Engineer: The target is the bacterial regulatory protein AsnC: MDHHFHIDNLDRKIINLLNTNARMPFVEVARRCKVSGAAIHQRVAKMEEAGVIAGSSLRLNPKGVGYQTCAFIGIQVNLTTTSTHDEVFKKIRKIPEIVECHHISGKYSLLVKLFTRNNEHLKQVIVEQIQSIPEITFTETFISLETGFERELGI

The starting nanobody, numbered sequentially, is: QVQLVESGGGLVQAGGSLRLSCAASGSISNIYASGWYRQAPGKERELVAAINSDGRIKYADSVKGRFTISRDNAKNTVYLQMNSLKPEDTAVYYCNFADLREKGNSLLSYSYWGKGTPVTVSS

Modelled complex:
Amino acid sequence: MDHHFHIDNLDRKIINLLNTNARMPFVEVARRCKVSGAAIHQRVAKMEEAGVIAGSSLRLNPKGVGYQTCAFIGIQVNLTTTSTHDEVFKKIRKIPEIVECHHISGKYSLLVKLFTRNNEHLKQVIVEQIQSIPEITFTETFISLETGFERELGI
Amino acid sequence: QVQLVESGGGLVQAGGSLRLSCAASGSISNIYASGWYRQAPGKERELVAAINSDGRIKYADSVKGRFTISRDNAKNTVYLQMNSLKPEDTAVYYCNFADLREKGNSLLSYSYWGKGTPVTVSS
């Protein structure tokens, strides 16, 4: 695979349009970019092949589907055996309330973002699902009191 | 500093019973939950039973109706009564205590594990 994929001005316009509406028909993208539909198709395919476009999905409003609490949890792990961060990732991935998991620098090994129905549900997830993972020794939870903003990466 | 001491494991014939005990020692002021996990050779550690400070109890499906978890808060001790034991219950049994406390705007949790007590159920 070519490691030197270059995004030009037309590619940027395509990305910005599809970031606004990932369901925009390529005919409409072509119209707005003042190029042919074939040109849009070729550039999108090339960006997908290069991994620049990783996919698309629905963006849910958590409160609209019953999740009133957003929290971030810093996690310390003990990997004194043959366990690895990948093995802990696999166990954390099974927890449906967790939507992001990062291996980070600093005093915590992992940082997760999760949504729960309420604070009682949050305590349940911490104790029953996160702490049940033997490699996890300590967690610190930061409850989001207000989301100031959240947006996708732009270019 | 918290130390967990498990007891009550051993060898038992299928259909028999065992009672596991796990006592927490040291300065323990805020235990939110306690429970039992087990790990058979070559398998991942799995929940067997847990009891929260609010009295809510959870069992693994494989042990429902056969095992009973209980807690003595005065002694900081959690018990697992295991009845109608099967060879499939053979594992090392670990107790777990979860300390959950608030500090300012943060919720802190500490997880304590015992060293494990072996249980072998012979056919």

Analyst: Every structure and binding effect discussed here is computed, and none is measured.

Engineer: The first edit is Y32T in the binder's CDR1, where tyrosine rests against the target's K123 and V127. Is it predicted to enhance affinity, reduce it, or be neutral?

Analyst: Neutral, so the starting design remains the parent. Threonine keeps the V127 contact and gives up K123, which suggests the ring is dispensable.

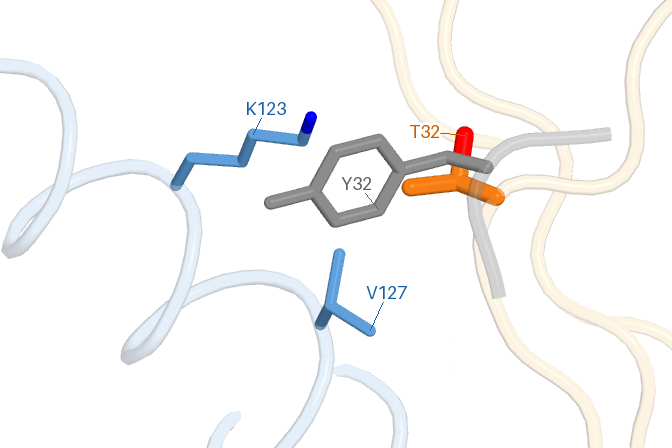
Y32T beside target K123 and V127, with the old side chain gray, the new one orange and target residues blue. These views use one predicted model apiece and draw its polar contacts as dashes; the text goes by what most predictions agree on, which may be fewer bonds.

Engineer: Take Y32R/A98P/N105I. In CDR3, A98 touches target V127 and N105 grazes target T141. Where does this variant land relative to the parent?

Analyst: Far below it, with no reliable predicted complex. Proline may distort the loop, or arginine may repel target K123, but the edits can't be separated.

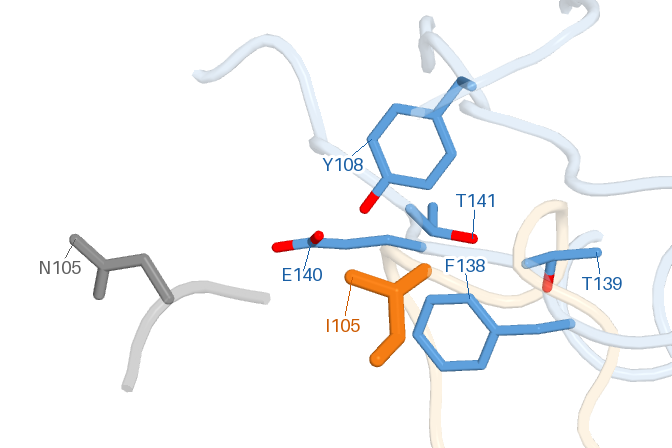
N105I overlaid on the parent's pose, near target F138, E140 and T141.

Engineer: What about L107D? This CDR3 leucine lies against target T141, and their backbones hydrogen-bond. Is the variant modelled as a stronger binder or a weaker one?

Analyst: A much weaker one, with no dependable placement. Aspartate probably sacrifices nonpolar contact and puts a charge where shedding water is costly.

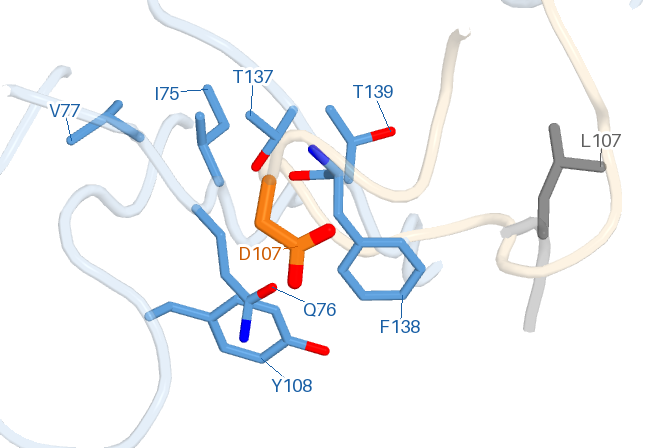
L107D overlaid on the parent's pose, near target residues including T137, F138 and T139.

Engineer: Next is Y32W/R56H/S111R. R56 in CDR2 forms a salt bridge with target E128, while S111 in CDR3 touches target Q131 and pairs backbones with T137. How is its predicted affinity classified?

Analyst: Reduced, and the binding geometry is uncertain. Histidine would likely weaken the salt bridge, and either larger residue could crowd the interface.

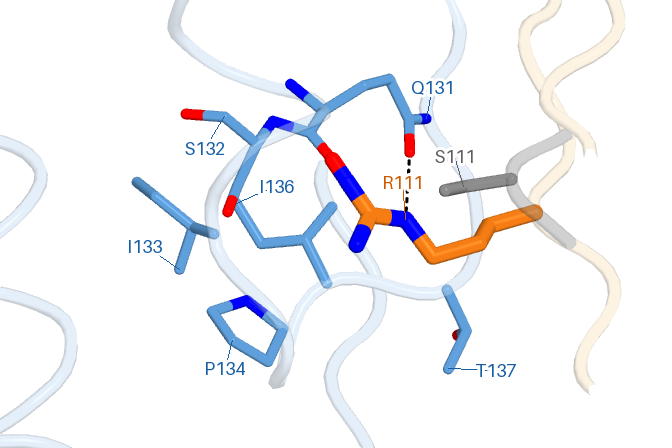
S111R near target Q131, I136 and T137.

Engineer: N105H changes only the asparagine that brushes target T141. Where do the predictions place it?

Analyst: On par with the parent. Histidine makes no lasting target contact, and binder D54 is no longer near the like-charged target E120, without evident benefit.

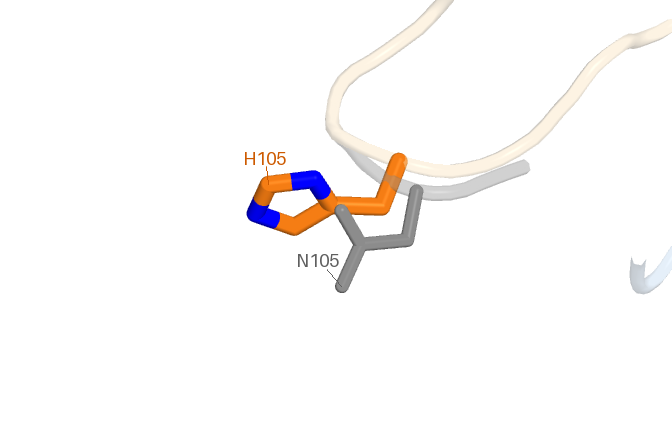
N105H, with no target residue close enough to be drawn.

Engineer: L108S replaces a CDR3 leucine lying against target F138 and E140. Is expected binding stronger or weaker?

Analyst: Neither; it is about equivalent. Serine still touches F138 but not E140, and binder Y32 loses target K123. Leucine's bulk seems to add little here.

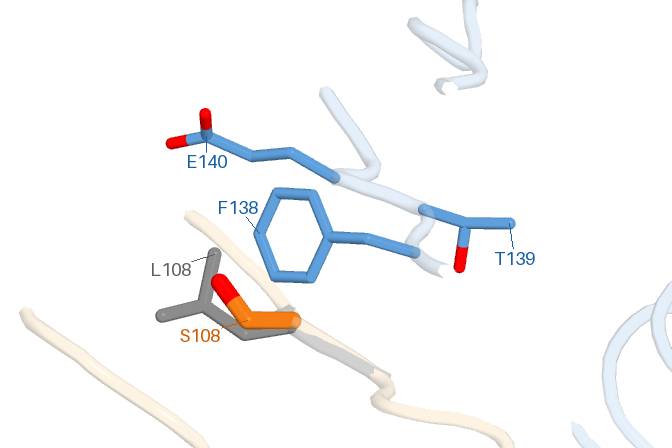
L108S beside target F138, T139 and E140.

Engineer: I28L alters a CDR1 residue with no persistent target contact. How would you classify the computed effect?

Analyst: Neutral. Leucine also stays clear of the target, so this conservative swap presumably leaves the interface alone.

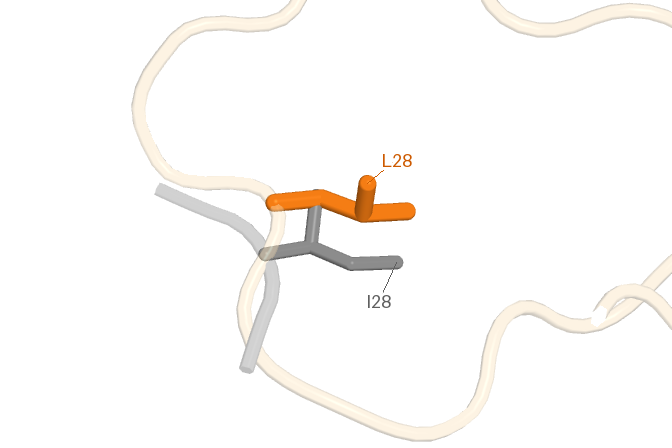
I28L, with no target residue within drawing range.

Engineer: Consider Y32V/K58S/L100E. K58 in CDR2 pairs its charge with target E128, and L100 in CDR3 leans on target K123. Is this predicted above or below the parent?

Analyst: Far below, without a trustworthy pose. Removing a salt bridge and putting charge into a nonpolar contact could both hurt, though neither is isolated.

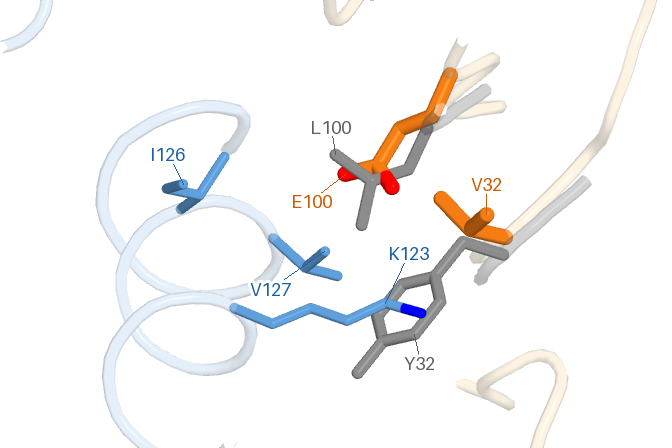
Y32V and L100E near target K123, I126 and V127.

Engineer: L107K puts lysine in place of the leucine beside target T141. Does it model as stronger or weaker?

Analyst: Much weaker, and no convincing complex emerges. Both charges fare badly at binder position 107, which suggests nonpolar surroundings.

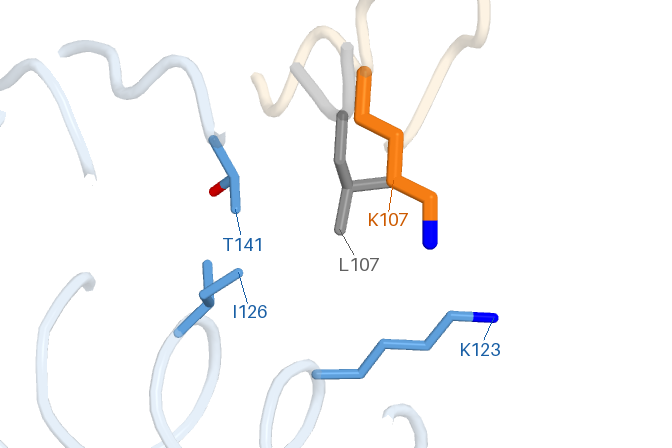
L107K overlaid on the parent's pose, near target K123, I126 and T141.

Engineer: Now Y110R, in CDR3. The tyrosine contacts target F138, and its backbone hydrogen-bonds to target Q131. Is the prediction enhancing, reducing or neutral?

Analyst: Affinity-enhancing, and this becomes the parent. Arginine keeps the F138 contact but loses the Q131 bond. Meanwhile, binder S109's backbone and S111 gain hydrogen bonds to Q131, and S111 gains one to the target's I136 backbone. The benefit may come from this stretch of CDR3 settling better.

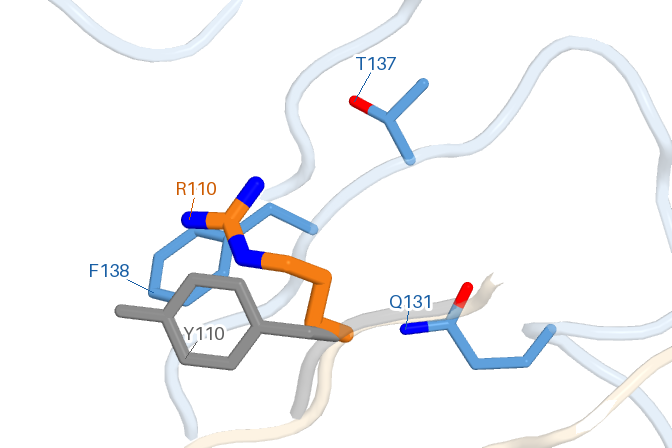
Y110R beside target Q131, T137 and F138.

Engineer: L107Y gives the leucine at target T141 an aromatic replacement. Where does it land against the new parent?

Analyst: Above it in the predictions, so it is carried forward. Tyrosine keeps the backbone bond and nestles among target L122, K123, I126, T141 and I143. A large uncharged ring plausibly fills this mostly hydrophobic patch between helix and strand. Binder S106 also switches its hydrogen bond from target E140 to the T141 backbone.

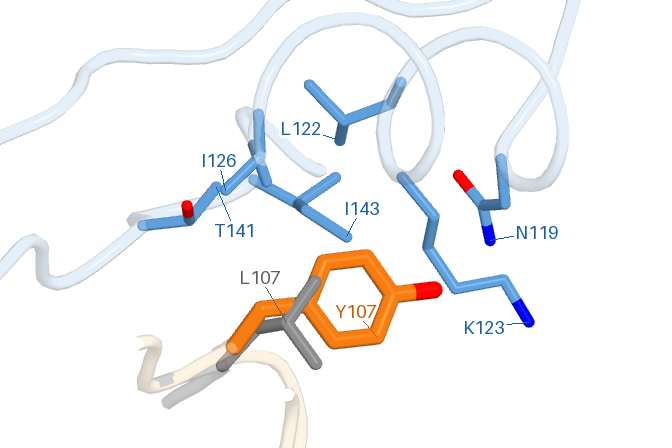
L107Y among target L122, K123, I126, T141 and I143.

Engineer: Then comes S106T/S109L/S111Q. S106 bonds to the target's T141 backbone. S109 and S111 both hydrogen-bond to target Q131, and pair backbones with T139 and T137 respectively. Is predicted binding stronger or weaker?

Analyst: Weaker. Threonine keeps its bond, and glutamine adds bonds to the target's Q131 and I133 backbones. Leucine touches target I126, Q131 and T139 but no longer hydrogen-bonds to Q131, a possible cause. Elsewhere, binder Y37 loses target S132 and binder N52 loses target E128.

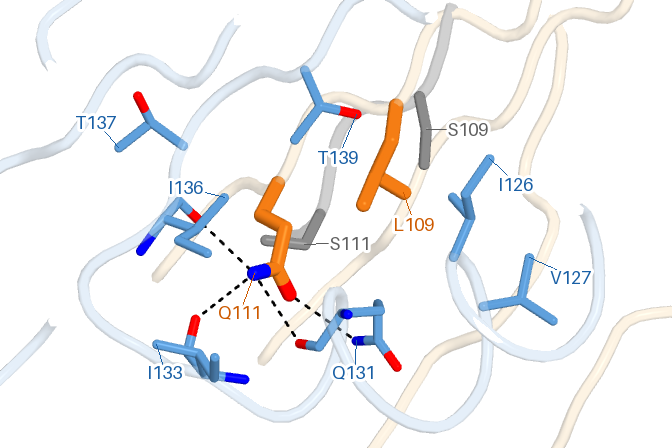
S109L and S111Q near target I126, Q131, I136 and T139.

Engineer: And S109L alone, replacing that serine bonded to target Q131? What is the expected effect on affinity?

Analyst: It is reduced, so this edit suffices for a loss. Leucine makes the same nonpolar contacts and drops the Q131 hydrogen bonds, while binder N52 and R56 lose their links to target E128. Binder N96 gains a bond to Q131, apparently without compensating. A small polar residue seems to fit better.

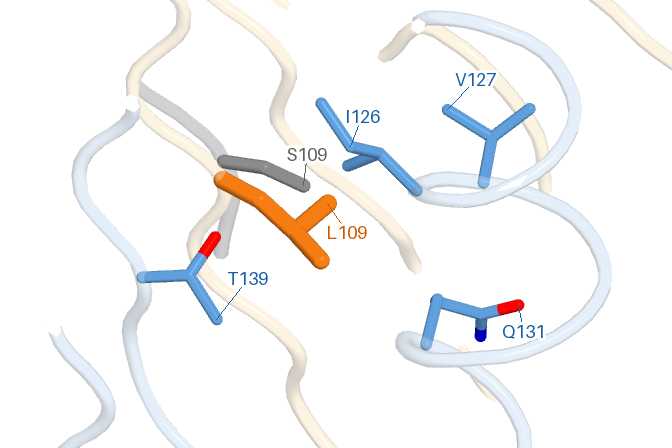
S109L near target I126, V127, Q131 and T139.

Engineer: In N52H/S109Y/R110L, the old residues bond to target E128, bond to target Q131 and touch target F138, respectively. Where is this variant predicted to fall?

Analyst: Far below the parent, with its placement unresolved. Bulk at binder position 109 may again be a problem, but the other edits could contribute.

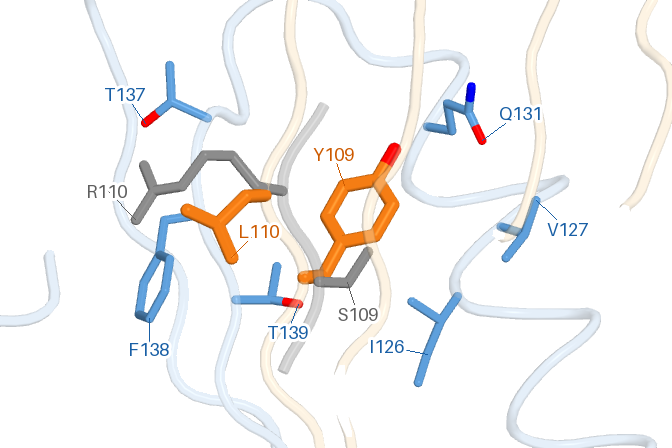
S109Y and R110L near target Q131, F138 and T139.

Engineer: Y32F/Y107N/L108Y changes the binder residues at target V127, at the patch around I126, and at F138 and E140. Is it a stronger or weaker binder in the models?

Analyst: Much weaker, with no credible docking. Small, polar asparagine would leave the hydrophobic patch poorly filled, which fits the earlier variants at 107, though this combination can't prove it.

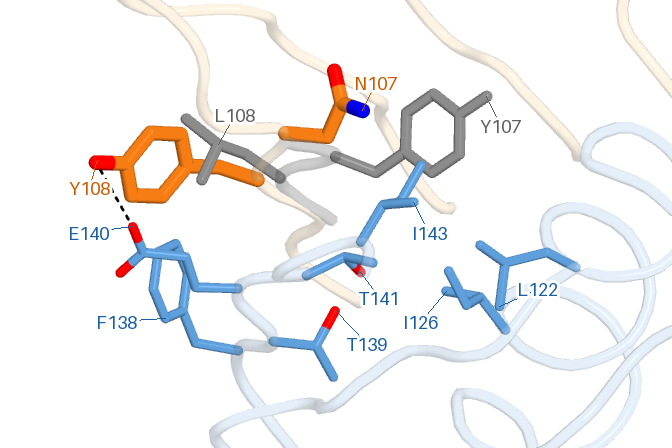
Y107N and L108Y near target L122, I126, F138 and I143.

Engineer: A98I/E102D/K103L lies wholly in CDR3. A98 only skims target V127 and Q131, E102 skims target K123, and K103 has no steady partner. How do the predictions classify it?

Analyst: Affinity-enhancing, making it the parent. Isoleucine sits against V127 and Q131, while D102 stays marginal and L103 stays off the target. Binder N105 gains a backbone bond with target I143, R56 trades target E128 for E120, and L100 loses target I126 and V127. Better filling by isoleucine is plausible, but so is a reshaped loop, and no edit is isolated.

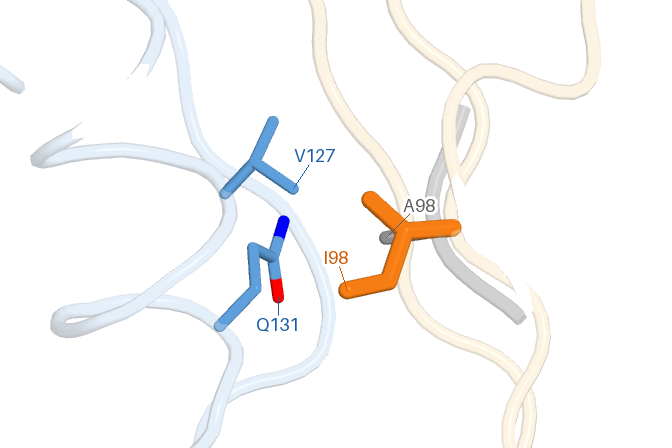
A98I beside target V127 and Q131.

Engineer: R110L by itself replaces the arginine lying on target F138. Where does it land?

Analyst: Below the parent in predicted binding. Leucine still touches F138, while binder K58 gains a salt bridge with target E128 and S109 a bond to target T139, so the contacts don't explain the loss. Arginine's charge or reach may matter, since it also outperforms tyrosine.

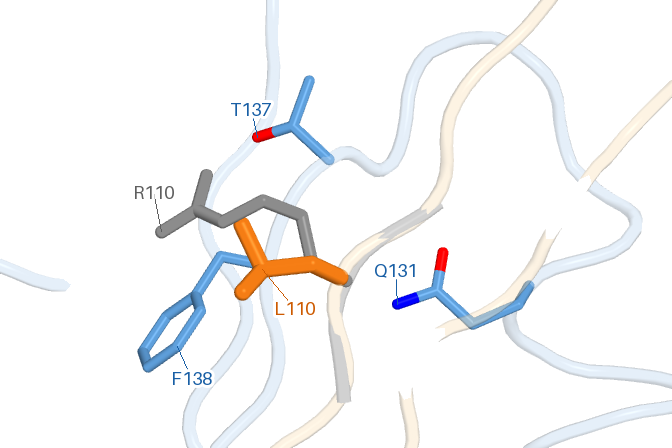
R110L beside target Q131, T137 and F138.

Engineer: Take N105D/Y107I/S111G. N105 pairs backbones with target I143 and touches L145, Y107 fills the hydrophobic patch, and S111 meets target Q131 and T137. Is expected binding stronger or weaker?

Analyst: Neither, so the parent stays. The backbone pairing survives at each position. Isoleucine still contacts target L122, K123 and I126, and glycine's backbone bonds to Q131. Aspartate loses L145, and binder R56 loses its bridge to target E120. Preserved pairing and a nonpolar residue at 107 may be enough to hold level.

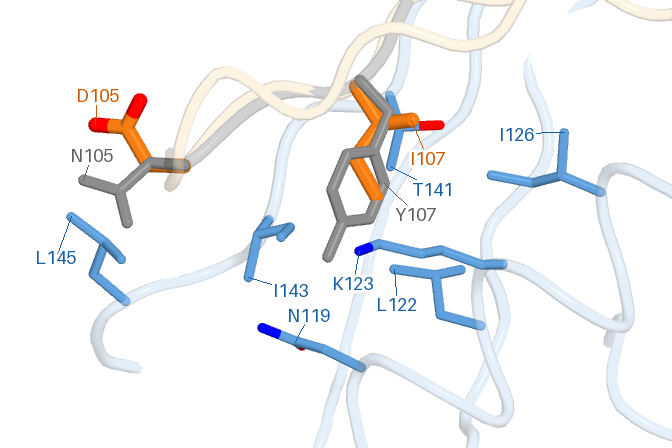
Y107I and N105D near target L122, I126, I143 and L145.

Engineer: Which design is best overall?

Analyst: The one carrying A98I/E102D/K103L/L107Y/Y110R, which has a confidently modelled interface and is predicted to bind far better than the start.

Its sequence is: QVQLVESGGGLVQAGGSLRLSCAASGSISNIYASGWYRQAPGKERELVAAINSDGRIKYADSVKGRFTISRDNAKNTVYLQMNSLKPEDTAVYYCNFIDLRDLGNSYLSRSYWGKGTPVTVSS

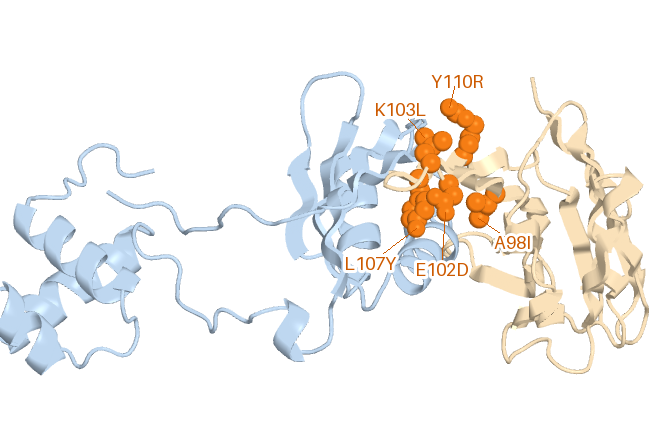
The final complex, with the target pale blue, the binder pale orange and side chains that differ from the start as orange spheres.

Engineer: What does this target want from a binder?

Analyst: The predictions favor a CDR3 running alongside the target's strand, with binder positions 105, 107, 109 and 111 pairing backbones with target I143, T141, T139 and T137. They favor a large hydrophobic or aromatic side chain at 107, serine at 109 to bond with target Q131, and arginine at 110 over target F138. Isoleucine at 98 suits target V127, though its evidence comes from a combined variant. Binder E44 and R56 supply flanking salt bridges to target K94 and E120, with untested individual value.

Binder positions 28, 32, 105 and 108 tolerate the single edits tried. The predictions argue against either charge at 107, bulky hydrophobic residues at 109 and leucine at 110.